The target is a type II toxin-antitoxin system RelE family toxin from Ferroplasma acidiphilum.

Target sequence: MTFEIVLTNEAENFIKKCDKDIRNRILKSIRRLEDDPEIEKPLTSILTGLWSLRIVDYRAIYQIKNNKLTVVVIKIGHRKNVY

Starting nanobody, numbered sequentially along the chain: EVQLLESGGGLVQAGDSLRLSCAASGRTSLIYLVGWFRQAPGKEREFVAAIIPILDTTYYADSVKGRFTISRDNAKNTVYLQMNSLKPEDTAIYYCAASREVPDEPSPSESAYSYWGQGTQVTVSS

The predicted pose of the binder on its target:
Amino acid sequence: MTFEIVLTNEAENFIKKCDKDIRNRILKSIRRLEDDPEIEKPLTSILTGLWSLRIVDYRAIYQIKNNKLTVVVIKIGHRKNVY
Amino acid sequence: EVQLLESGGGLVQAGDSLRLSCAASGRTSLIYLVGWFRQAPGKEREFVAAIIPILDTTYYADSVKGRFTISRDNAKNTVYLQMNSLKPEDTAIYYCAASREVPDEPSPSESAYSYWGQGTQVTVSS
Repeated sequence: MTFEIVLTNEAENFIKKCDKDIRNRILKSIRRLEDDPEIEKPLTSILTGLWSLRIVDYRAIYQIKNNKLTVVVIKIGHRKNVY
Repeated sequence: EVQLLESGGGLVQAGDSLRLSCAASGRTSLIYLVGWFRQAPGKEREFVAAIIPILDTTYYADSVKGRFTISRDNAKNTVYLQMNSLKPEDTAIYYCAASREVPDEPSPSESAYSYWGQGTQVTVSS
């Protein structure tokens, strides 16, 4: 079962501003969600319904839309700042 | 995997315009690089144009700058090559190519691309 990956404008802009090596790492990590969107544990409390993908010093916050087989990557940032 | 299908080729006269389409199917999320190449009879395949959608960056061969425009329709996973002021020298089979990964090689290099379409014929008569 393969999920489509959709990026918000905010997530795209973050990736666009990264240098090539960081961009490559982020895109490779996000692509793993195509086959296993539940590779991480879900977030809790006020962030229920969201997930966090660990990418070295970065985090990608995303939603899984199972009925559409879609992962929406909402925001990407440094792990200290992204929540 | 990724399948690419070109369309829009045909026979036109010098000075005419033509728009090629490259439709991607399969694992099309986050395609990083899409390019157009062409091969005239008896010649090696050559770079025409490329786009990196996430960077909104385009590249053109000198021979087509100012005449050709590459663009993308995000909603349809389709890349276009608008070809204006066509010349007989533009006669070739046009191939769409793509990479899902950030390639090590620069975009004019064929080795930057992992997936290739079957090609569409463009013929420009004088």

All structures and outcomes here are computed rather than measured, so real binding may differ.

## Mutant 1

What happens if the binder changes serine 29 to isoleucine in CDR1 and arginine 100 to tyrosine in CDR3?

Prediction: The pair is harmless but no help, so the starting nanobody remains the working design. Position 29 gives up its hydrogen bond to the backbone of target Ile5, and position 100 its salt bridge to target Glu34. The pose shifts and binder Thr28 bonds to both partners, which may offset the losses.

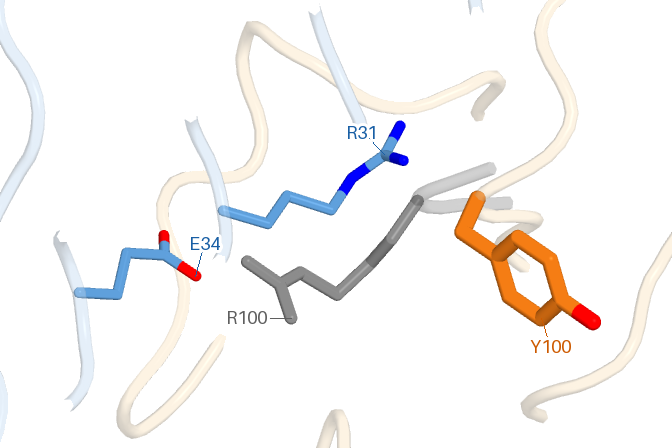
Arginine 100 to tyrosine, with the old side chain gray, the new one orange, and target Arg31 and Glu34 blue. In every panel, a dashed line is a polar contact in that particular model; only those that persist from model to model count as bonds in the text.

## Mutant 2

How does leucine 30 to phenylalanine, in CDR1, affect the complex?

Prediction: It greatly destabilizes the complex and is dropped. Binder Leu30 rests against target Ile5 and Leu7, and its backbone bonds to target Arg31. The mutant cannot be placed reliably, perhaps because a rigid aromatic ring fits this spot poorly.

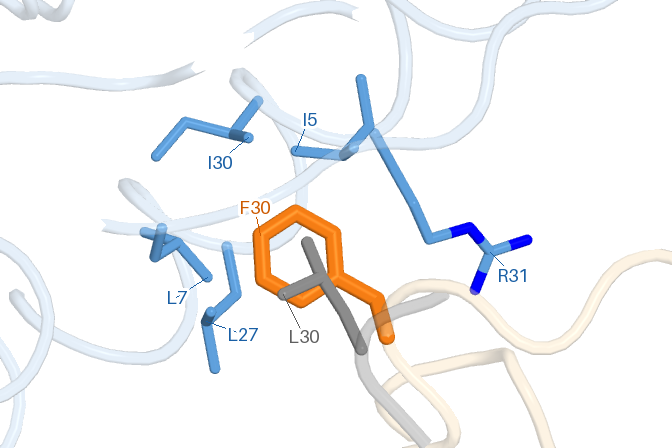
Leucine 30 to phenylalanine, with target Ile5, Leu7, Leu27, Ile30 and Arg31.

## Mutant 3

What about reversing a CDR3 charge, arginine 100 to glutamate?

Prediction: Binding is expected to be severely impaired, so arginine stays. Binder Arg100 lies against target Arg31, a like charge, but forms a salt bridge with target Glu34. No dependable pose emerges with glutamate. Since tyrosine was tolerated in mutant 1, repulsion from Glu34 is a likelier cause than the lost bridge alone.

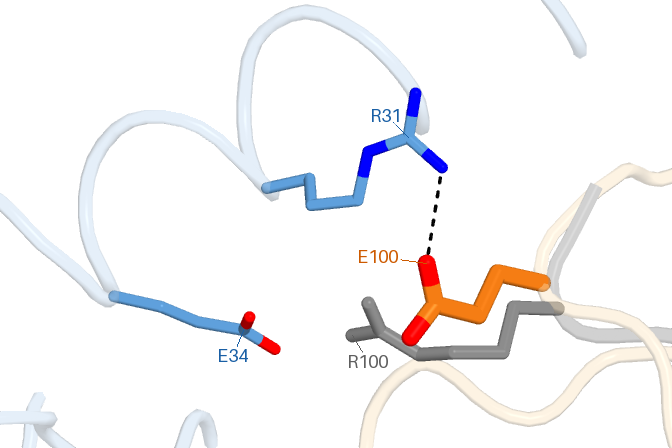
Arginine 100 to glutamate, beside target Arg31 and Glu34.

## Mutant 4

Further along CDR3, what does valine 102 to aspartate do?

Prediction: The edit is neutral and is not adopted. Valine touches target Lys20 and Asn24, whereas aspartate leaves Lys20 and adds a hydrogen bond to Asn24. That bond and small gains elsewhere may only repay the cost of drawing a charge out of water.

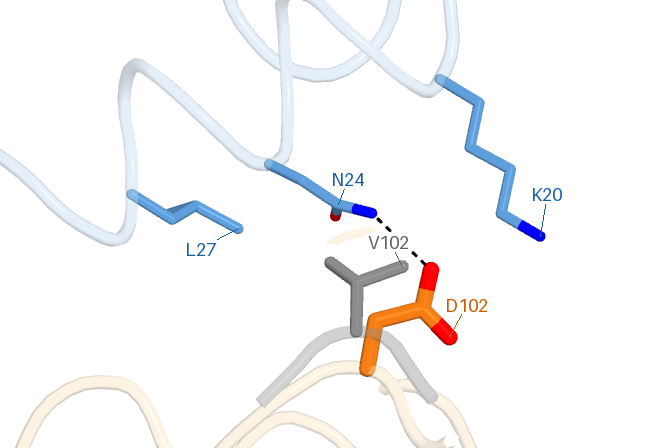
Valine 102 to aspartate, near target Lys20, Asn24 and Leu27.

## Mutant 5

In CDR2, what follows from leucine 55 to lysine?

Prediction: This is harmful, and leucine is retained. Binder Leu55 lies against target Lys16 and Arg23, whose long side chains offer nonpolar surface below their charged tips. Lysine loses that packing and brings a positive charge close to Arg23, which probably repels it.

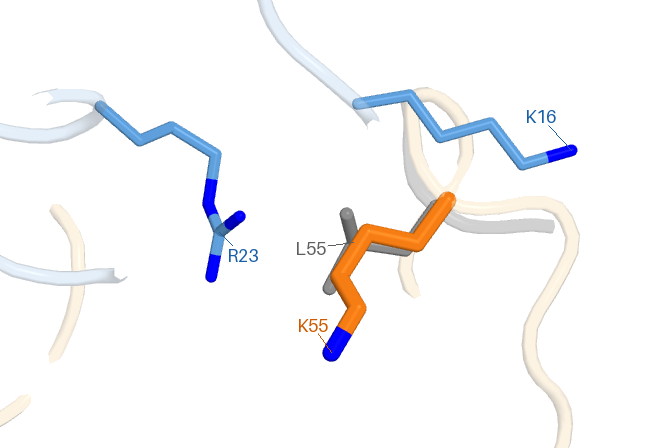
Leucine 55 to lysine, with target Lys16 and Arg23.

## Mutant 6

How does the binder fare with aspartate 56 to glutamate in CDR2 and proline 103 to isoleucine in CDR3?

Prediction: The pair is expected to improve binding, and this mutant becomes the working design. Binder Asp56 only grazes target Lys16, while the longer glutamate reaches it for a salt bridge. Position 103 loses its backbone hydrogen bond to target Lys20. Elsewhere, binder Arg72 pairs with target Glu12, and binder Leu30 meets target Ile30 and Arg31. Neither edit can be credited alone.

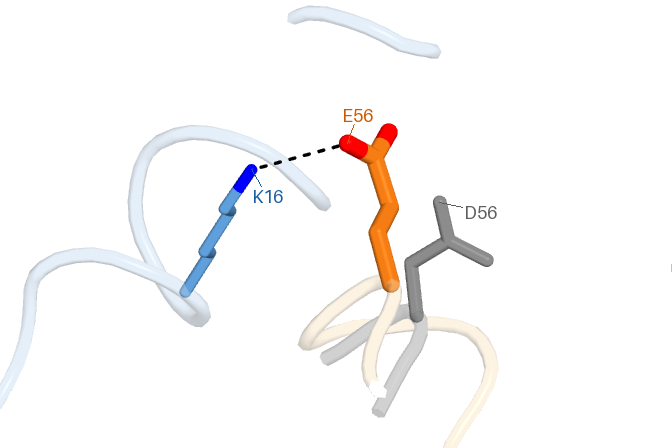
Aspartate 56 to glutamate, beside target Lys16.

## Mutant 7

What if valine 102 to aspartate returns, now with serine 29 to phenylalanine?

Prediction: Together they stabilize the modelled complex, and both join the working design. Binder Asp102 again bonds to target Asn24. Binder Phe29 finds no lasting contact, but the pose shifts and its neighbour Thr28 takes over the bond to target Ile5 and adds one to Glu34. Mutants 1 and 4 showed similar contacts without benefit, so the gain may depend on the combination or the background.

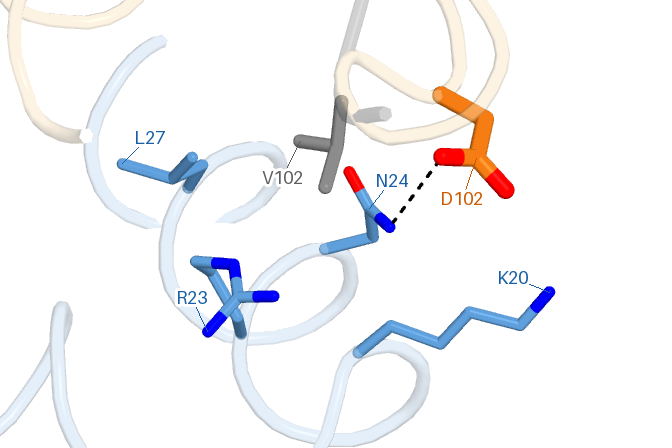
Valine 102 to aspartate, with target Lys20, Arg23, Asn24 and Leu27.

## Mutant 8

What comes of isoleucine 54 to leucine in CDR2 with isoleucine 103 to threonine in CDR3?

Prediction: The mutant is harmful and is set aside. Position 54 keeps target Glu12 and Ile15 and adds Lys16 and Leu27. However, binder Ile103 now covers target Leu27 and bonds through its backbone to Asn24, and the smaller, polar threonine does neither. Binder Asp104 also loses its bond to that asparagine. Either edit could be responsible.

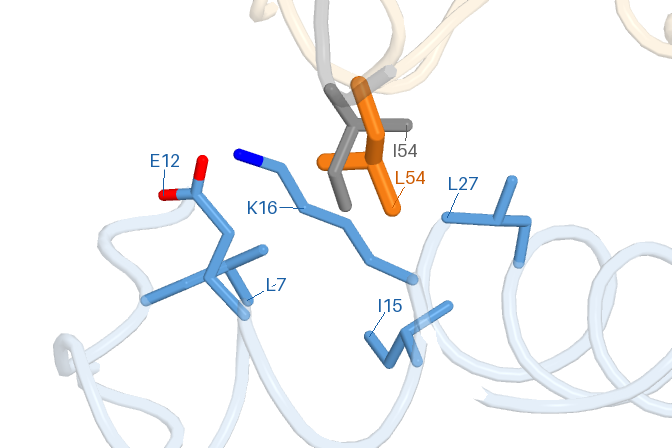
Isoleucine 54 to leucine, among target Leu7, Glu12, Ile15, Lys16 and Leu27.

## Mutant 9

Within CDR1, what is the effect of leucine 30 to glycine plus tyrosine 32 to phenylalanine?

Prediction: The complex is strongly destabilized, and neither edit is kept. Glycine has no side chain to lay against target Leu7, and phenylalanine lacks the hydroxyl suited to bonding with target Glu34. The binder shifts, its Phe32 moves to target Leu27, and its Thr28 loses hold of target Ile5 and Glu34.

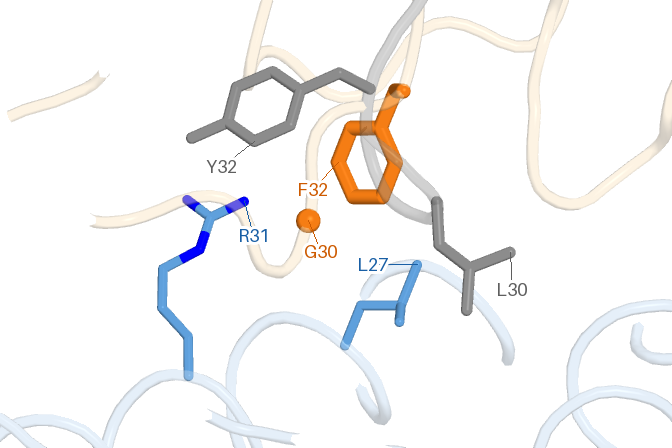
Leucine 30 to glycine and tyrosine 32 to phenylalanine near target Leu27 and Arg31, with the old binder laid onto the new pose.

## Mutant 10

Suppose CDR3 trades two acids, glutamate 101 to tyrosine and aspartate 102 to leucine. What then?

Prediction: Modelled binding is greatly impaired, and the working design stands. The binder takes a different pose, with its Tyr101 on target Thr2, Phe3, Glu4 and Glu34. Position 102 leaves target Asn24 for Leu27, Ile30, Arg31 and Glu34. These new contacts apparently do not compensate for abandoning the earlier arrangement.

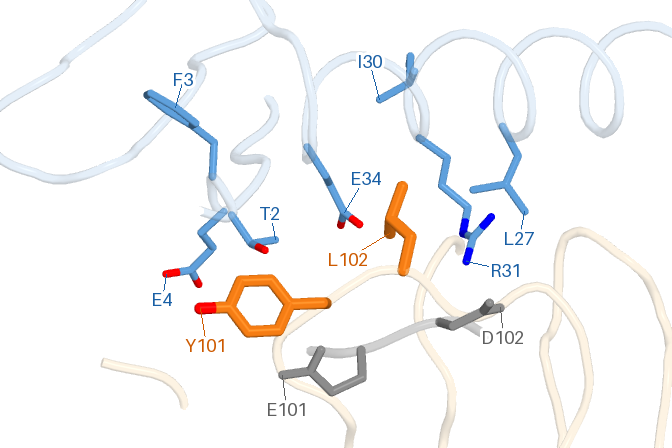
Glutamate 101 to tyrosine and aspartate 102 to leucine near target Phe3, Leu27, Arg31 and Glu34, with the old binder laid onto the new pose.

## Mutant 11

How do isoleucine 54 to glutamate and, in CDR3, aspartate 104 to glutamine play out?

Prediction: They are very harmful and are discarded. Binder Ile54 touches target Glu12 and Ile15, while binder Asp104 forms a salt bridge with target Arg23 and a hydrogen bond with Asn24. The mutant's placement is uncertain. Plausibly, one edit sets an acid against an acid while the other removes a useful charge.

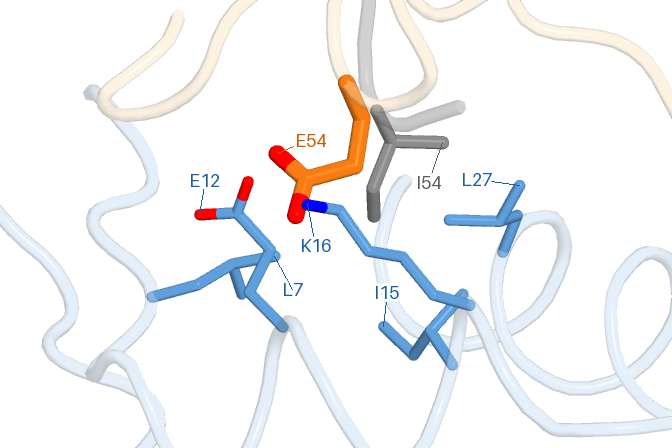
Isoleucine 54 to glutamate, laid onto the earlier design's pose, with target Leu7, Glu12, Ile15, Lys16 and Leu27.

## Mutant 12

What does isoleucine 54 to leucine do by itself?

Prediction: It destabilizes the complex, so isoleucine stays. Leucine keeps target Ile15 but exchanges Glu12 for Leu27, and binder Thr28, Leu30 and Leu55 each lose some packing. The two side chains are isomers, which suggests that this site is sensitive to where the chain branches.

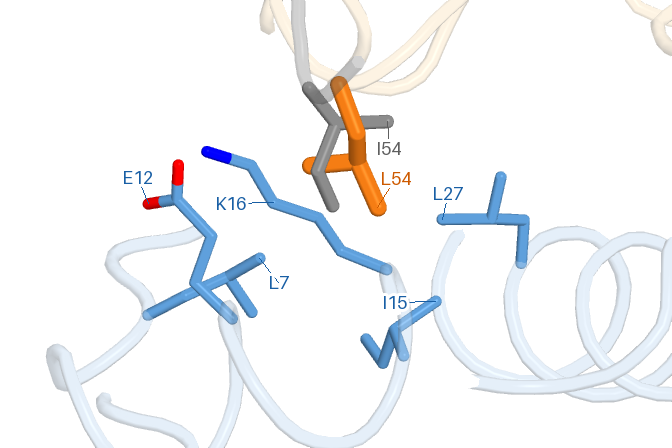
Isoleucine 54 to leucine, with target Leu7, Glu12, Ile15, Lys16 and Leu27.

## Mutant 13

Where do arginine 27 to threonine in CDR1 and aspartate 102 to serine lead?

Prediction: Binding is expected to be impaired, and both edits are dropped. Binder Arg27 forms salt bridges with target Glu34 and Asp35, whereas uncharged threonine manages only a hydrogen bond to Glu34. Binder Ser102 turns to target Arg31, and both it and Asp104 lack the earlier bonds to target Asn24.

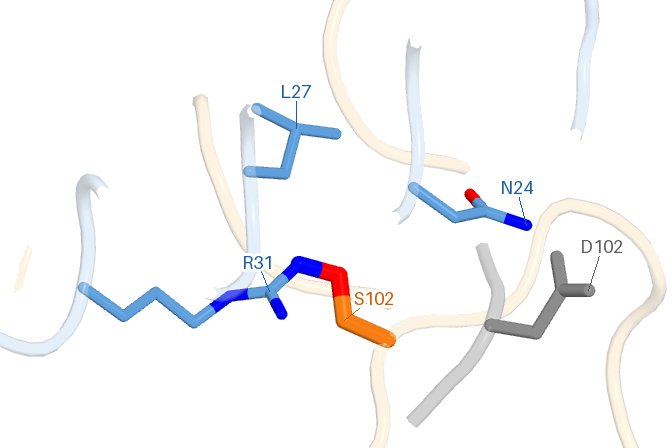
Aspartate 102 to serine, near target Asn24, Leu27 and Arg31.

## Mutant 14

What happens when glutamate 56 to aspartate restores the starting residue in CDR2?

Prediction: The edit is helpful and enters the working design. Binder Glu56 no longer holds its salt bridge to target Lys16, and aspartate has no persistent contact either. The contacts do not explain this gain.

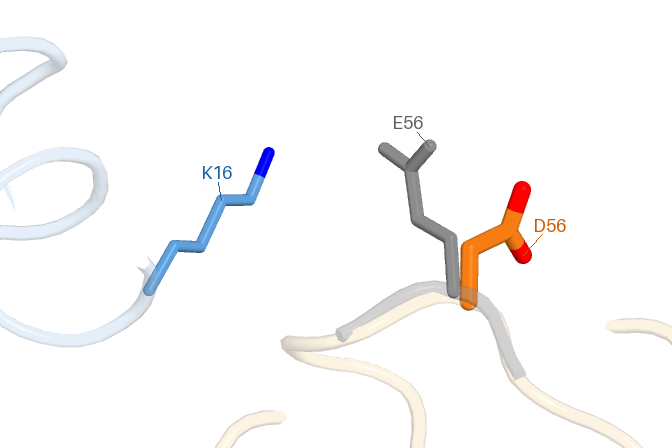
Glutamate 56 to aspartate, with target Lys16.

## Mutant 15

How does CDR1 respond to leucine 30 to proline?

Prediction: Proline sharply destabilizes the complex and is not kept. Contact with target Leu7 disappears, the pose shifts, and binder Ile31 comes off target Ile5. Proline may bend the loop as well as shorten its reach. Taken with the phenylalanine and glycine mutants, this suggests that leucine's shape matters.

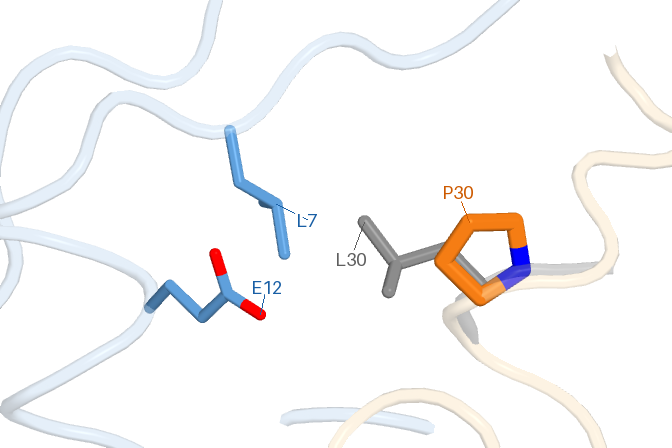
Leucine 30 to proline, near target Leu7 and Glu12.

## Mutant 16

What of isoleucine 31 to asparagine in CDR1, combined with isoleucine 54 to leucine?

Prediction: The combination is highly harmful, leaving the working design unchanged. Binder Ile31 nestles among target Ile5, Leu27, Ile30 and Arg31, and the mutant yields no trustworthy pose. A polar amide probably suits this largely hydrophobic patch poorly, though Leu54 carried its own penalty in mutant 12.

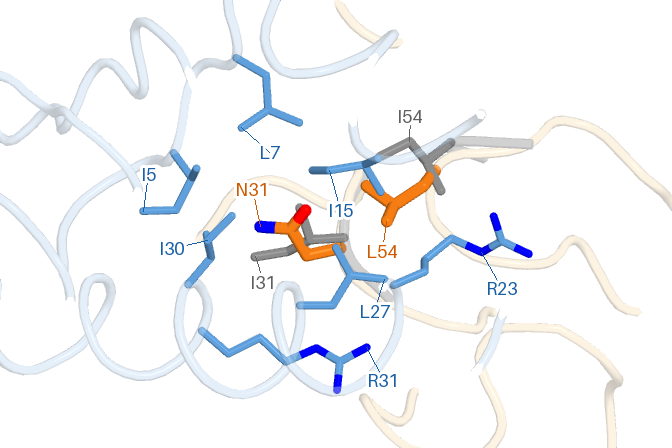
Isoleucine 31 to asparagine and isoleucine 54 to leucine, laid onto the earlier design's pose, with target Ile5, Ile15, Leu27, Ile30 and Arg31.

## Mutant 17

What results from threonine 57 to lysine in CDR2 and serine 114 to threonine in CDR3?

Prediction: The pair is harmless, with no advantage, and is not carried forward. Neither position engages the target consistently before or after, which probably explains why even an added charge matters little.

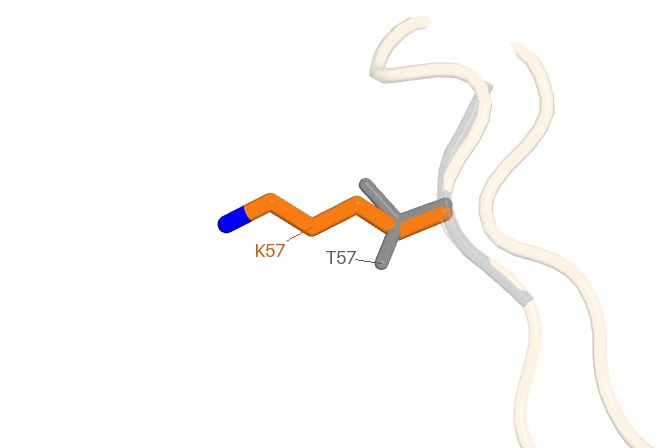
Threonine 57 to lysine, with no target residue close enough to draw.

## Mutant 18

How does tyrosine 32 to phenylalanine fare alongside isoleucine 54 to leucine?

Prediction: Computed binding is badly impaired, and the mutant is rejected. Binder Tyr32 lies against target Arg31 and Glu34 and hydrogen bonds to the latter, while the mutant has no convincing pose. The damage exceeds that of Leu54 alone in mutant 12, hinting that the hydroxyl matters, although Phe32 is never tested singly.

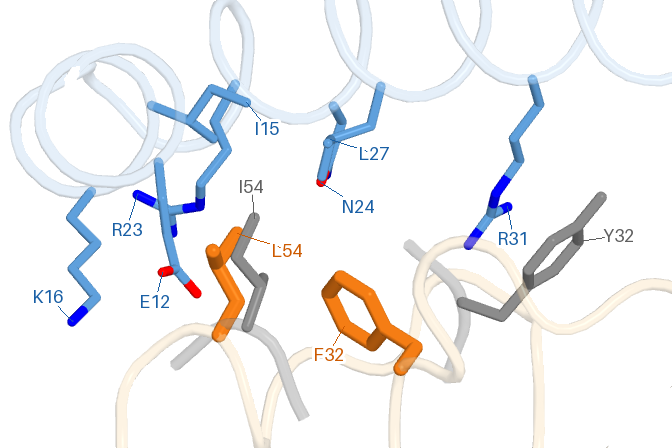
Tyrosine 32 to phenylalanine and isoleucine 54 to leucine, with target residues including Glu12, Ile15, Leu27 and Arg31.

## What the target wants

The best design is mutant 14, which is predicted to improve binding greatly over the start. It carries serine 29 to phenylalanine, valine 102 to aspartate and proline 103 to isoleucine.

Final sequence: EVQLLESGGGLVQAGDSLRLSCAASGRTFLIYLVGWFRQAPGKEREFVAAIIPILDTTYYADSVKGRFTISRDNAKNTVYLQMNSLKPEDTAIYYCAASREDIDEPSPSESAYSYWGQGTQVTVSS

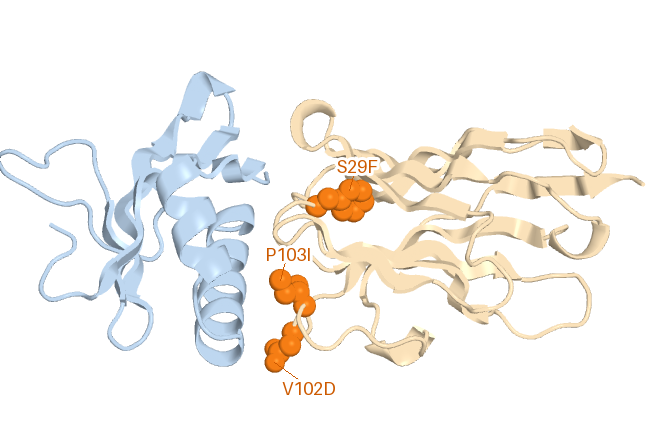
The whole final complex, with the target pale blue, the binder pale orange and side chains that differ from the start as orange spheres.

The predictions favor branched aliphatic side chains at the center of the interface. Binder Leu30, Ile31 and Ile103 together cover target Ile5, Leu7, Leu27 and Ile30. Binder Ile54 fits against target Glu12 and Ile15, and binder Leu55 lies along target Lys16 and Arg23.

Around this center they favor matched polar groups. Target Glu34 and Asp35 take a positive charge from binder Arg27, while binder Thr28 and Tyr32 add hydrogen bonds to Glu34. Thr28 also bonds to the backbone of target Ile5, and the backbone of binder Arg100 bonds to target Arg31. The target's Lys20, Arg23 and Asn24 suit an acidic CDR3, supplied by Asp102, Asp104 and Glu105.

The predictions disfavor placing like charges together, as with lysine at binder position 55 or glutamate at 100, and reshaping Leu30 or Ile54, even to an isomer. On the less direct evidence of paired edits, they also argue against polar side chains at binder positions 31 and 103, removing the hydroxyl at 32, and neutralizing the charges at 27, 102 and 104.